# Designing a nanobody against a peptidyl-prolyl isomerase

The target is a peptidyl-prolyl cis-trans isomerase from the PVC group of bacteria.

Target sequence: MDIRIVLKTSKGDIEATLFASKVPMTAANYLNLATKGFYDGLTFHRVIPDFMIQGGDPEGTGRGGPGYKFGDEFDPSLRHTKPGIFSMANSGPGTNGSQFFITHGPTIWLDGKHSVFGEVTKGMDVVNTISKGDKIVKIEILDSTTALFAAQSENLAKWNAVLKK

Starting nanobody, numbered sequentially along the chain: QVQLQESGGGLVQAGGSLRLSCAVSGSIFSGLNMGWYRQAPGKQREFVASISTAGGTVYRDSVKGRFTISRDNAKNTVYLQMNSLKPEDTAVYYCNAVRLLSSWSLDVDKYWGQGTQVTVSS

Modelled complex:
């Protein structure tokens, strides 16, 4: 079951759907971090006009993450073909952590290299207005994560052991 | 110094056609992901079409089936063939290039042309 969120930012709200049915590991990571307040107050530290906005680094430098890394999760139906794609930033294969980006438009050269895990359903005007230094205020989760987190319990156990520190 | 020069804009009647060209200099053209954007007065710039270094294409839904992006690497030129034009296609059309700085491709350089006006009269 896919999961709806509201990404509240310093420029307004972005409504999105996370593709938990097709990419459950990636969706569970993002939602787990969100429920723990990990993203609260973090910035969009890298914004490239007419390309994407990138955030979710607790250090605000592009070098940080949640203390763990996990593997890529590619679904052939999930591609960077439009504005508002949520996708994982990384530094190579299998290096996903907490950093993510939201596209301003199609970026198909990223397909097969970055795990797509969601899409904007409302608020592309907010995405287009965000500048470097704008903040993630809060991520509200509008659907139950119970089934997703149960299905991902082994991953969550490993990740949460790191996050407690 | 990547430079992009658009041409081929103009005034056309609804239902008509135009072909936009974008000549590229100052970089290896075959290594650039190319695209077209447009901006109507008072509106945000919007994506129209893109063509990757590998030839893959993407179109804005409202132009699918009417517009075709293509590239000629020998002439360092990208084209936008616009058929069945509608008044809502009226805008300044901008050529765009994206050069990847690494294999993971979030590290990019982007370049823009100066734009060419397309006006579709009803």
């Amino acid at each position: 079951m896919d999961i709806r969120i509201v990404l509240k930012t310093s420029k307004g709200d972005i409504e999105a759907t996370l593709f938990a049915s097709k990419v459950p590991m990636t969706a569970a990571n993002y939602l787990n971090l969100a429920t723990k307040g990990f993203y609260d107050g973090l910035t969009f530290h890298r914004v490239i006009p007419d390309f994407m906005i990138q955030g979710g680094d607790p250090e605000g430098t592009g070098r940080g993450g949640p203390g763990y890394k996990f593997g890529d999760e590619f679904d052939p139906s999930l591609r960077h073909t439009k504005p508002g794609i949520f996708s994982m930033a990384n530094s190579g294969p299998g290096t996903n952590g907490s950093q993510f980006f939201i596209t301003h438009g199609p970026t198909i050269w990223l397909d097969g290299k970055h795990s797509v895990f969601g899409e904007v359903t409302k608020g592309m005007d907010v995405v287009n207005t965000i500048s470097k230094g704008d903040k993630i205020v809060k991520i509200e989760i509008l659907d139950s994560t119970t089934a997703l987190f149960a299905a991902q319990s082994e991953n969550l156990a490993k990740w949460n052991a790191v996050l407690k520190k | 110094q990547v430079q992009l020069q658009e041409s081929g804009g103009g005034l056309v009647q609804a239902g008509g056609s135009l072909r936009l060209s974008c000549a590229v200099s100052g970089s290896i053209f075959s290594g650039l992901n190319m695209g077209w954007y447009r901006q109507a007065p008072g509106k945000q710039r919007e994506f129209v079409a893109s063509i990757s270094t590998a030839g893959g294409t993407v179109y804005r839904d409202s132009v699918k089936g009417r517009f075709t992006i293509s590239r000629d690497n020998a002439k360092n030129t990208v084209y936008l063939q616009m058929n069945s034009l509608k008044p809502e296609d009226t805008a300044v059309y901008y050529c765009n290039a994206v050069r990847l700085l690494s294999s993971w491709s979030l590290d990019v350089d982007k370049y823009w042309g100066q734009g060419t006006q397309v006006t579709v009269s009803s």

All structures and binding effects described here come from prediction, and none is measured.

## CDR3 and the pocket around target F101

The first mutant combines S105Y and L106R in the binder's CDR3. S105 has no steady partner, while L106 sits among target A89, F101, L110 and H114 and hydrogen-bonds through its backbone to target R46. The pair is predicted to destabilize the complex severely and is dropped. No reliable binding mode emerges. Burying a charge in a largely nonpolar pocket is probably costly, and the tyrosine may add crowding.

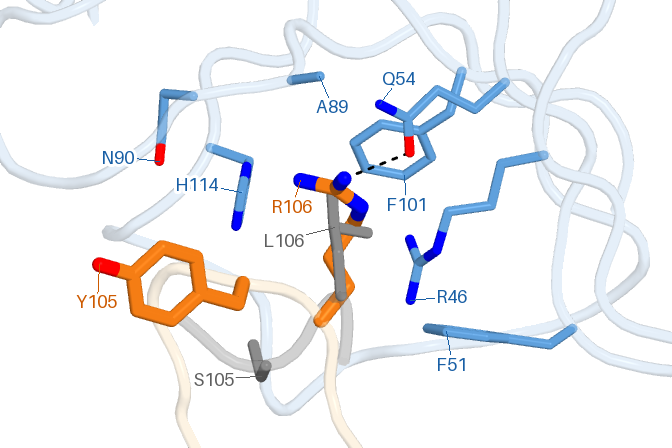
L106R and S105Y near target R46, F101 and H114, with old side chains gray, new ones orange and target residues blue. Only one of the repeated predictions is pictured each time, with dashes for its possible hydrogen bonds; some don't hold up in repeat predictions, and the text doesn't count them.

Again from the starting design, S103P and S105G alter a serine whose backbone bonds to target K113 and the serine that lacks a partner. This mutant ranks better and becomes the running best. P103 keeps the K113 bond, and G105 gains a backbone hydrogen bond to target W109. Proline restricts a backbone while glycine allows unusual angles, so together they may help the loop adopt a shape that fits.

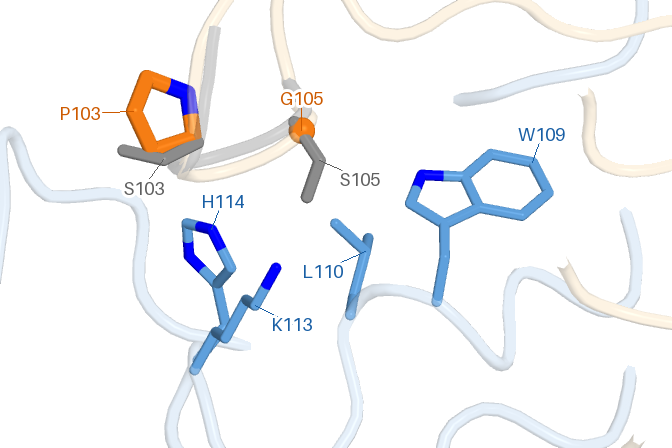
S105G and S103P beside target W109, L110, K113 and H114.

Next, W104Y replaces a ring that rests against target G92 and P93, and L106V shortens the pocket leucine, which now also reaches target F51. Computed binding drops sharply, so neither is kept. Y104 preserves the tryptophan's contacts and adds target S91, but V106 loses target F51, A89 and F101. An underfilled pocket is the likelier cause.

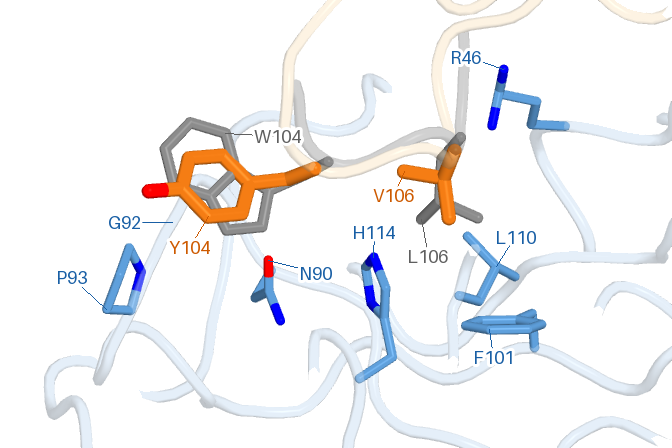
L106V and W104Y with target R46, G92, P93, F101 and H114.

G105L adds a side chain to the glycine bonded to target W109, while V108D puts an acid in place of the valine against target F51. The mutant comes out far behind in the prediction. It has no dependable placement on the target. Leucine may distort the loop, and aspartate is a poor partner for a phenyl ring, so either could be responsible.

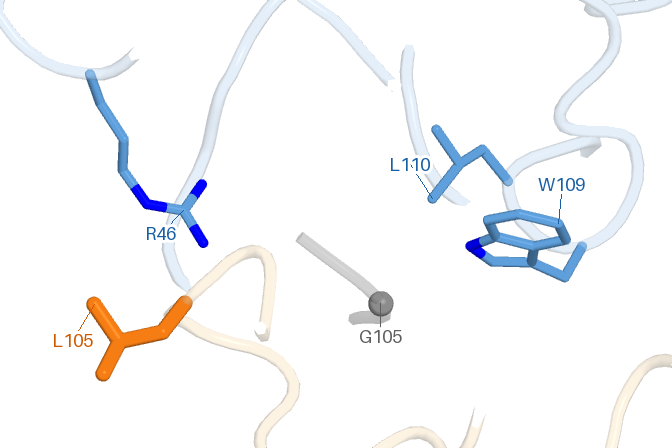
G105L, laid onto the earlier design's pose, near target R46, W109 and L110.

P103D and L106Y change the proline bonded to target K113 and the leucine in the pocket. Together they rank much worse than the running best. D103 retains the backbone bond. Y106 hydrogen-bonds to target Q54 but gives up target F51 and L110, and binder Q44 gains a bond to target N128. These polar contacts seem not to repay the altered pocket fit or the loss of proline's stiffness.

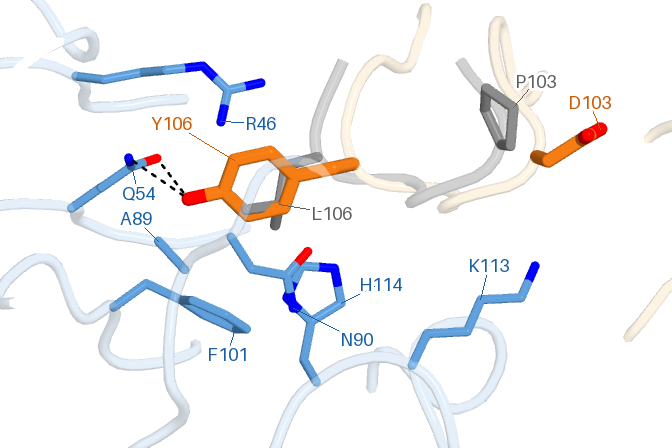
L106Y and P103D among target R46, Q54, F101, K113 and H114.

## The rim of the pocket

T57I changes a CDR2 residue that only grazes target I108. It comes with W104R, at the tryptophan that lies against target G92 and P93 and bonds through its backbone to target H114. Computed binding goes up, and both mutations are carried forward.

I57 remains marginal. R104 keeps the H114 bond, adds hydrogen bonds to target N90 and the backbone of target K113, and lies along target S91 and G92. Its long, hydrogen-donating side chain plausibly suits this polar rim and explains the gain, even though binder L106 loses touch with target F51.

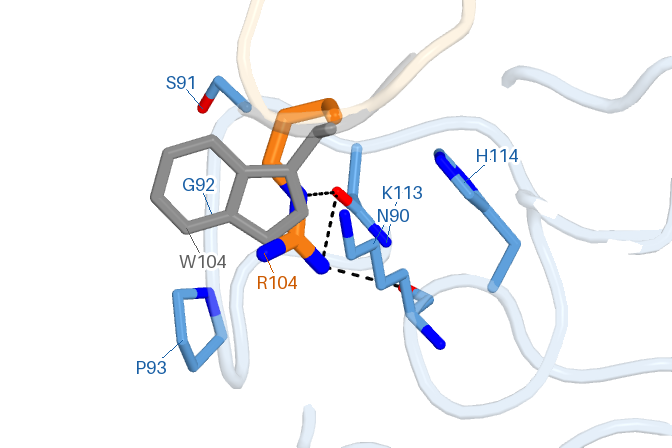
W104R beside target N90, S91, G92, P93, K113 and H114.

Binder D107 forms a salt bridge with target R46, and binder K110 contacts target D50 and bonds to its backbone. Mutating them to D107E and K110E is predicted to destabilize the complex greatly, and the pair is discarded. The model cannot settle on a bound arrangement. E110 likely repels target D50, while the longer acid at 107 may misalign the salt bridge.

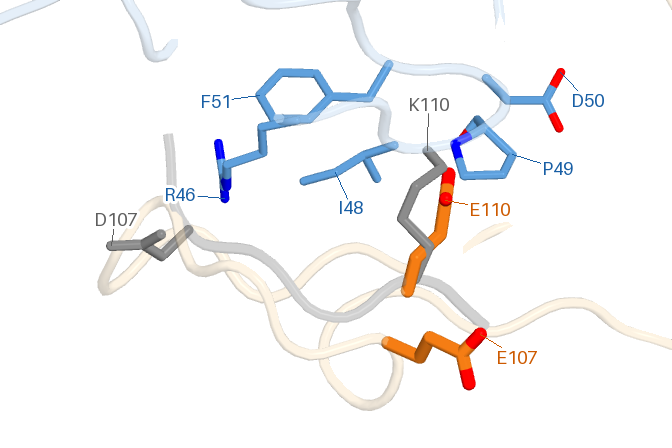
K110E and D107E, laid onto the earlier design's pose, near target R46, D50 and F51.

V58R charges a CDR2 valine that touches target P106 and I108, and R104H shortens the arginine bonded to target N90 and K113. The result ranks far worse. With no trustworthy structure to inspect, we can only infer that arginine suits the nonpolar patch poorly, or that histidine cannot span the same hydrogen bonds.

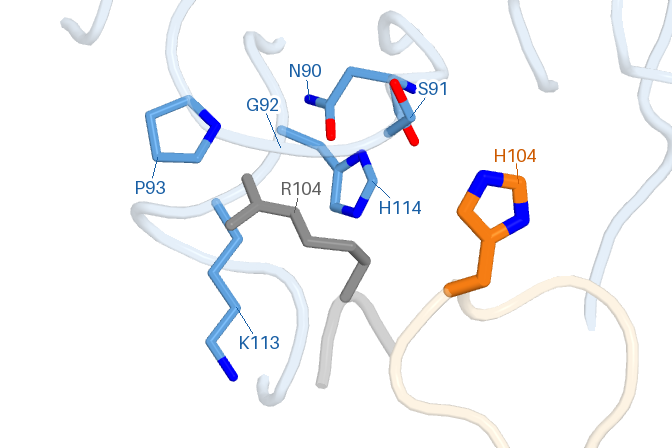
R104H, laid onto the earlier design's pose, near target N90, S91, G92, K113 and H114.

## CDR2 and the patch around target I108 and W109

S52T and V58L each add one carbon, to a serine touching target I108 and a valine touching target P106 and I108. The mutant comes out ahead in the prediction and is the new running best. T52 now also reaches target W109, and L58 extends to target T81, although binder W112 leaves target D50. Modest growth appears to fill spare room over this mostly hydrophobic surface.

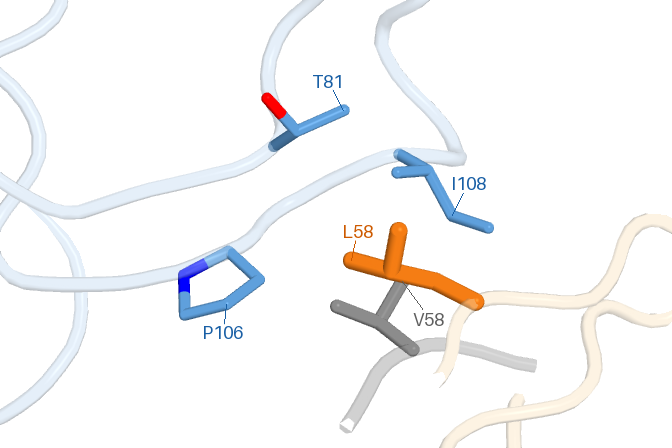
V58L with target T81, P106 and I108.

T52H puts a ring on the residue against target I108 and W109, and G105F puts another on the glycine bonded to target W109. Computed binding falls steeply, and both are set aside. H52 keeps the threonine's partners, while F105 touches target S91 and bonds to target R46 instead of W109. Binder P103 loses its bond to target K113, and binder R104 its bond to target N90. A bulky residue at 105 seems to rearrange the loop, at a cost that added contacts from binder Q44 and W112 do not cover.

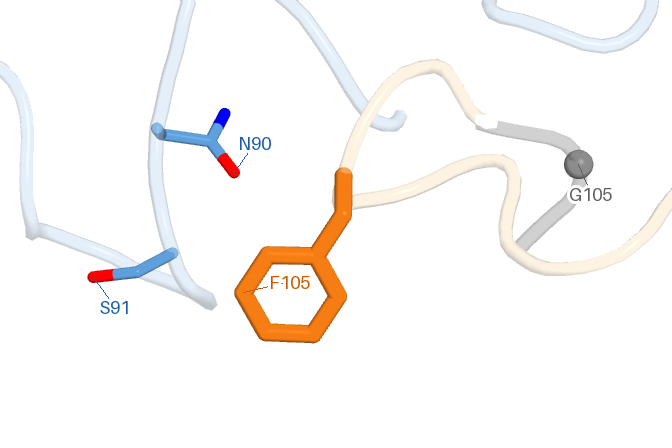
G105F near target N90 and S91, with the old binder laid onto the new pose.

Aromatic rings also feature in T52F and V108Y, which replace that same threonine and the valine against target F51. This pair is predicted to be strongly destabilizing and is not kept. No convincing complex forms in the model. One or both rings may be too large for the space available.

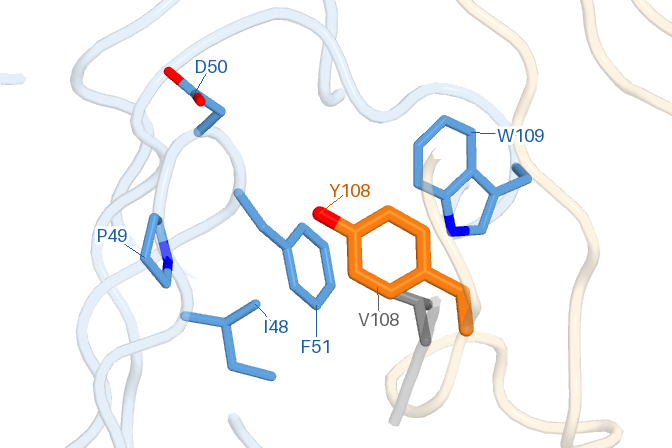
V108Y near target I48, P49, D50, F51 and W109.

## Contacts across CDR1, CDR2 and CDR3

L106F enlarges the leucine beside target F101, and D107P replaces the acid paired with target R46. The mutant ranks far below the running best. F106 shifts toward target F51, M52 and Q54, losing A89, F101 and the backbone bond to R46. P107 hardly meets R46, and binder R104 slips off target S91. Losing both links to R46 probably accounts for much of the damage.

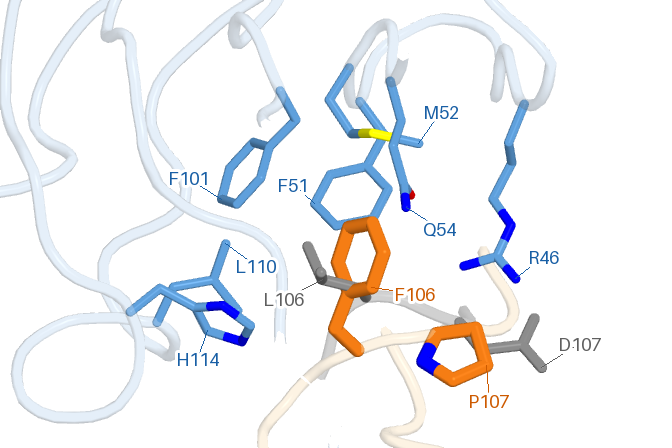
L106F and D107P among target R46, F51, M52, Q54 and F101.

G56N changes a glycine at the fringe of target I108, while L58V shortens the leucine spanning target T81, P106 and I108. Computed binding goes down, so G56 and L58 stay. N56 remains peripheral, and V58 holds only I108, though binder W112 returns to target D50. The lost reach fits the earlier gain with leucine, but replacing the glycine may also contribute.

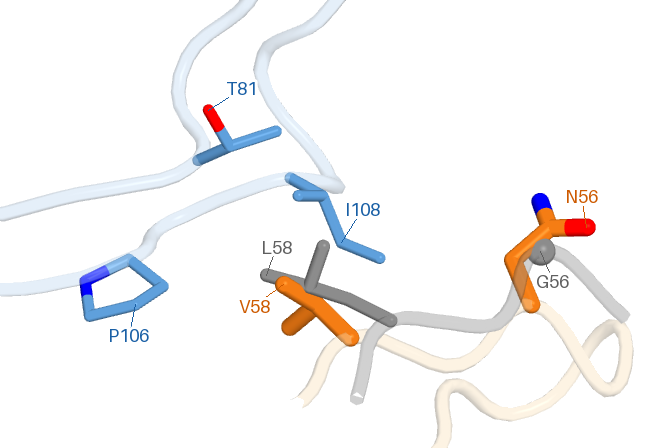
L58V and G56N beside target T81, P106 and I108.

In CDR1, N33F replaces an asparagine touching target W109, and it is paired with G56W at the fringe glycine. This mutant also comes out behind in the prediction. F33 still meets W109, but binder T52 no longer does, and W56 merely brushes target I108 and D111. The added bulk may disturb existing packing while contributing little of its own.

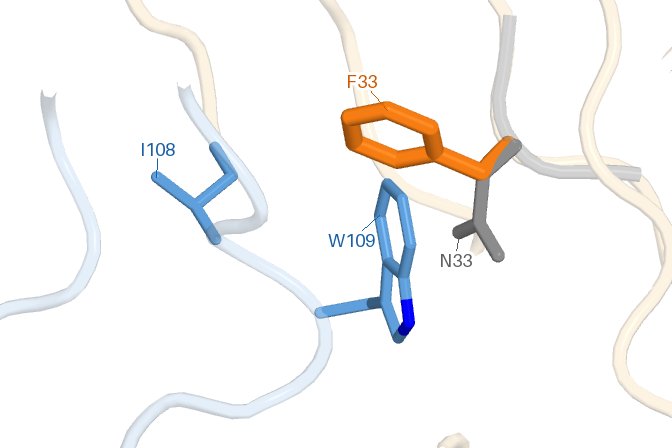
N33F next to target I108 and W109.

S50G trims a binder serine that scarcely reaches target I108, and L106M swaps the pocket leucine for a flexible side chain of similar size. The predicted ranking is essentially unchanged, and the running best stands. G50 stays marginal. M106 keeps the R46 bond and target F101, L110 and H114, trading A89 for M52. Elsewhere, binder I57 gains a backbone bond to target R79, and binder T52 loses target W109. Methionine seems able to mold itself to the pocket.

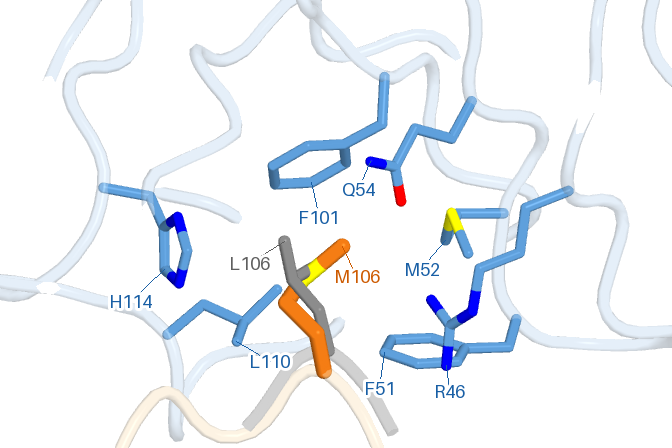
L106M among target R46, M52, F101, L110 and H114.

L106I moves the branch point of the pocket side chain, and D107N neutralizes the partner of target R46. The prediction puts this mutant far behind. I106 keeps its backbone bond and gains target F51 but loses A89 and L110, while N107 makes almost no contact with R46. Similar size is apparently not enough when shape or charge changes.

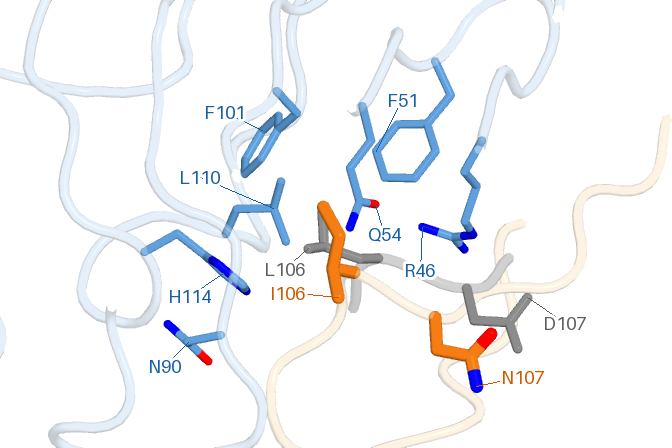
L106I and D107N with target R46, F51, F101, L110 and H114.

V108I extends the binder valine against target F51, and K110R replaces the lysine bonded to the backbone of target D50. The pair is predicted to stabilize the complex, and both mutations are kept. Binder I108 now touches target W109 as well as F51, while binder R110 preserves the D50 bond. The extra carbon may fill a gap between the aromatic rings, although arginine could share the credit.

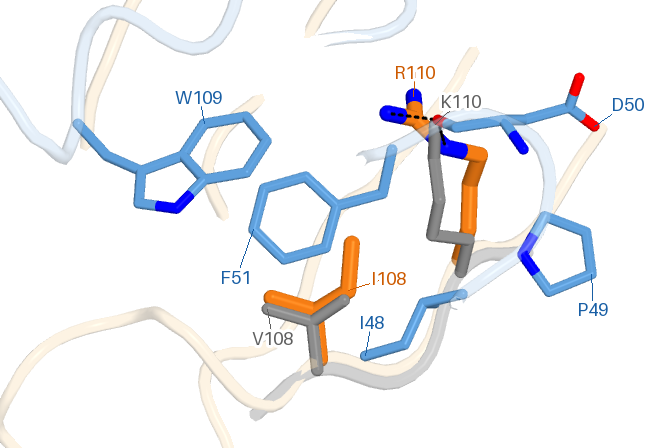
V108I and K110R near target I48, D50, F51 and W109.

## The whole interface

The best design overall carries S52T, T57I, V58L, S103P, W104R, S105G, V108I and K110R. It ranks far better than the starting nanobody, and its interface is predicted with confidence.

Final sequence: QVQLQESGGGLVQAGGSLRLSCAVSGSIFSGLNMGWYRQAPGKQREFVASITTAGGILYRDSVKGRFTISRDNAKNTVYLQMNSLKPEDTAVYYCNAVRLLSPRGLDIDRYWGQGTQVTVSS

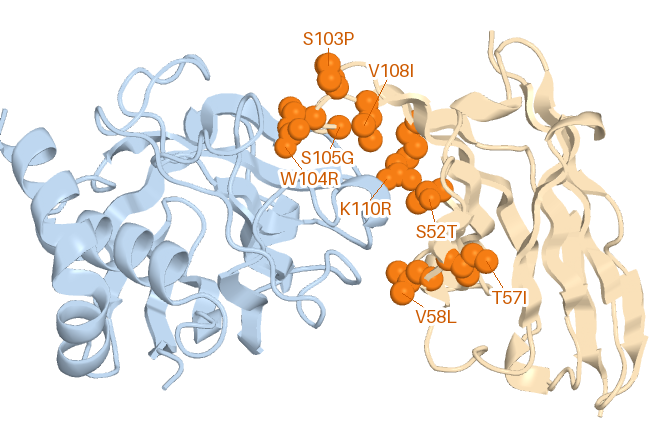
The final complex, with the target pale blue, the binder pale orange and side chains that differ from the start as orange spheres.

Because mutations always come in pairs, the preferences at single positions are inferences. At the center, the predictions favor leucine at binder 106 to fill the pocket of target A89, F101, L110 and H114, with methionine apparently tolerated. They favor aspartate at binder 107 for the salt bridge to target R46, and glycine at 105, perhaps helped by proline at 103, to shape the loop. On the rim, they favor arginine at binder 104 for target N90 and K113, and a basic residue at binder 110 beside target D50.

The nonpolar surface formed by target F51, P106, I108 and W109 is best matched in the models by modest side chains: threonine at binder 52, leucine at 58 and isoleucine at 108, supported by the unchanged binder F47, V98 and L100.

The predictions argue against bulk at binder 105, rings at 52 or 108, and charged, aromatic or beta-branched residues at 106. They also disfavor replacing binder D107 or G56, placing an acid next to target D50, and putting charges on the hydrophobic patches.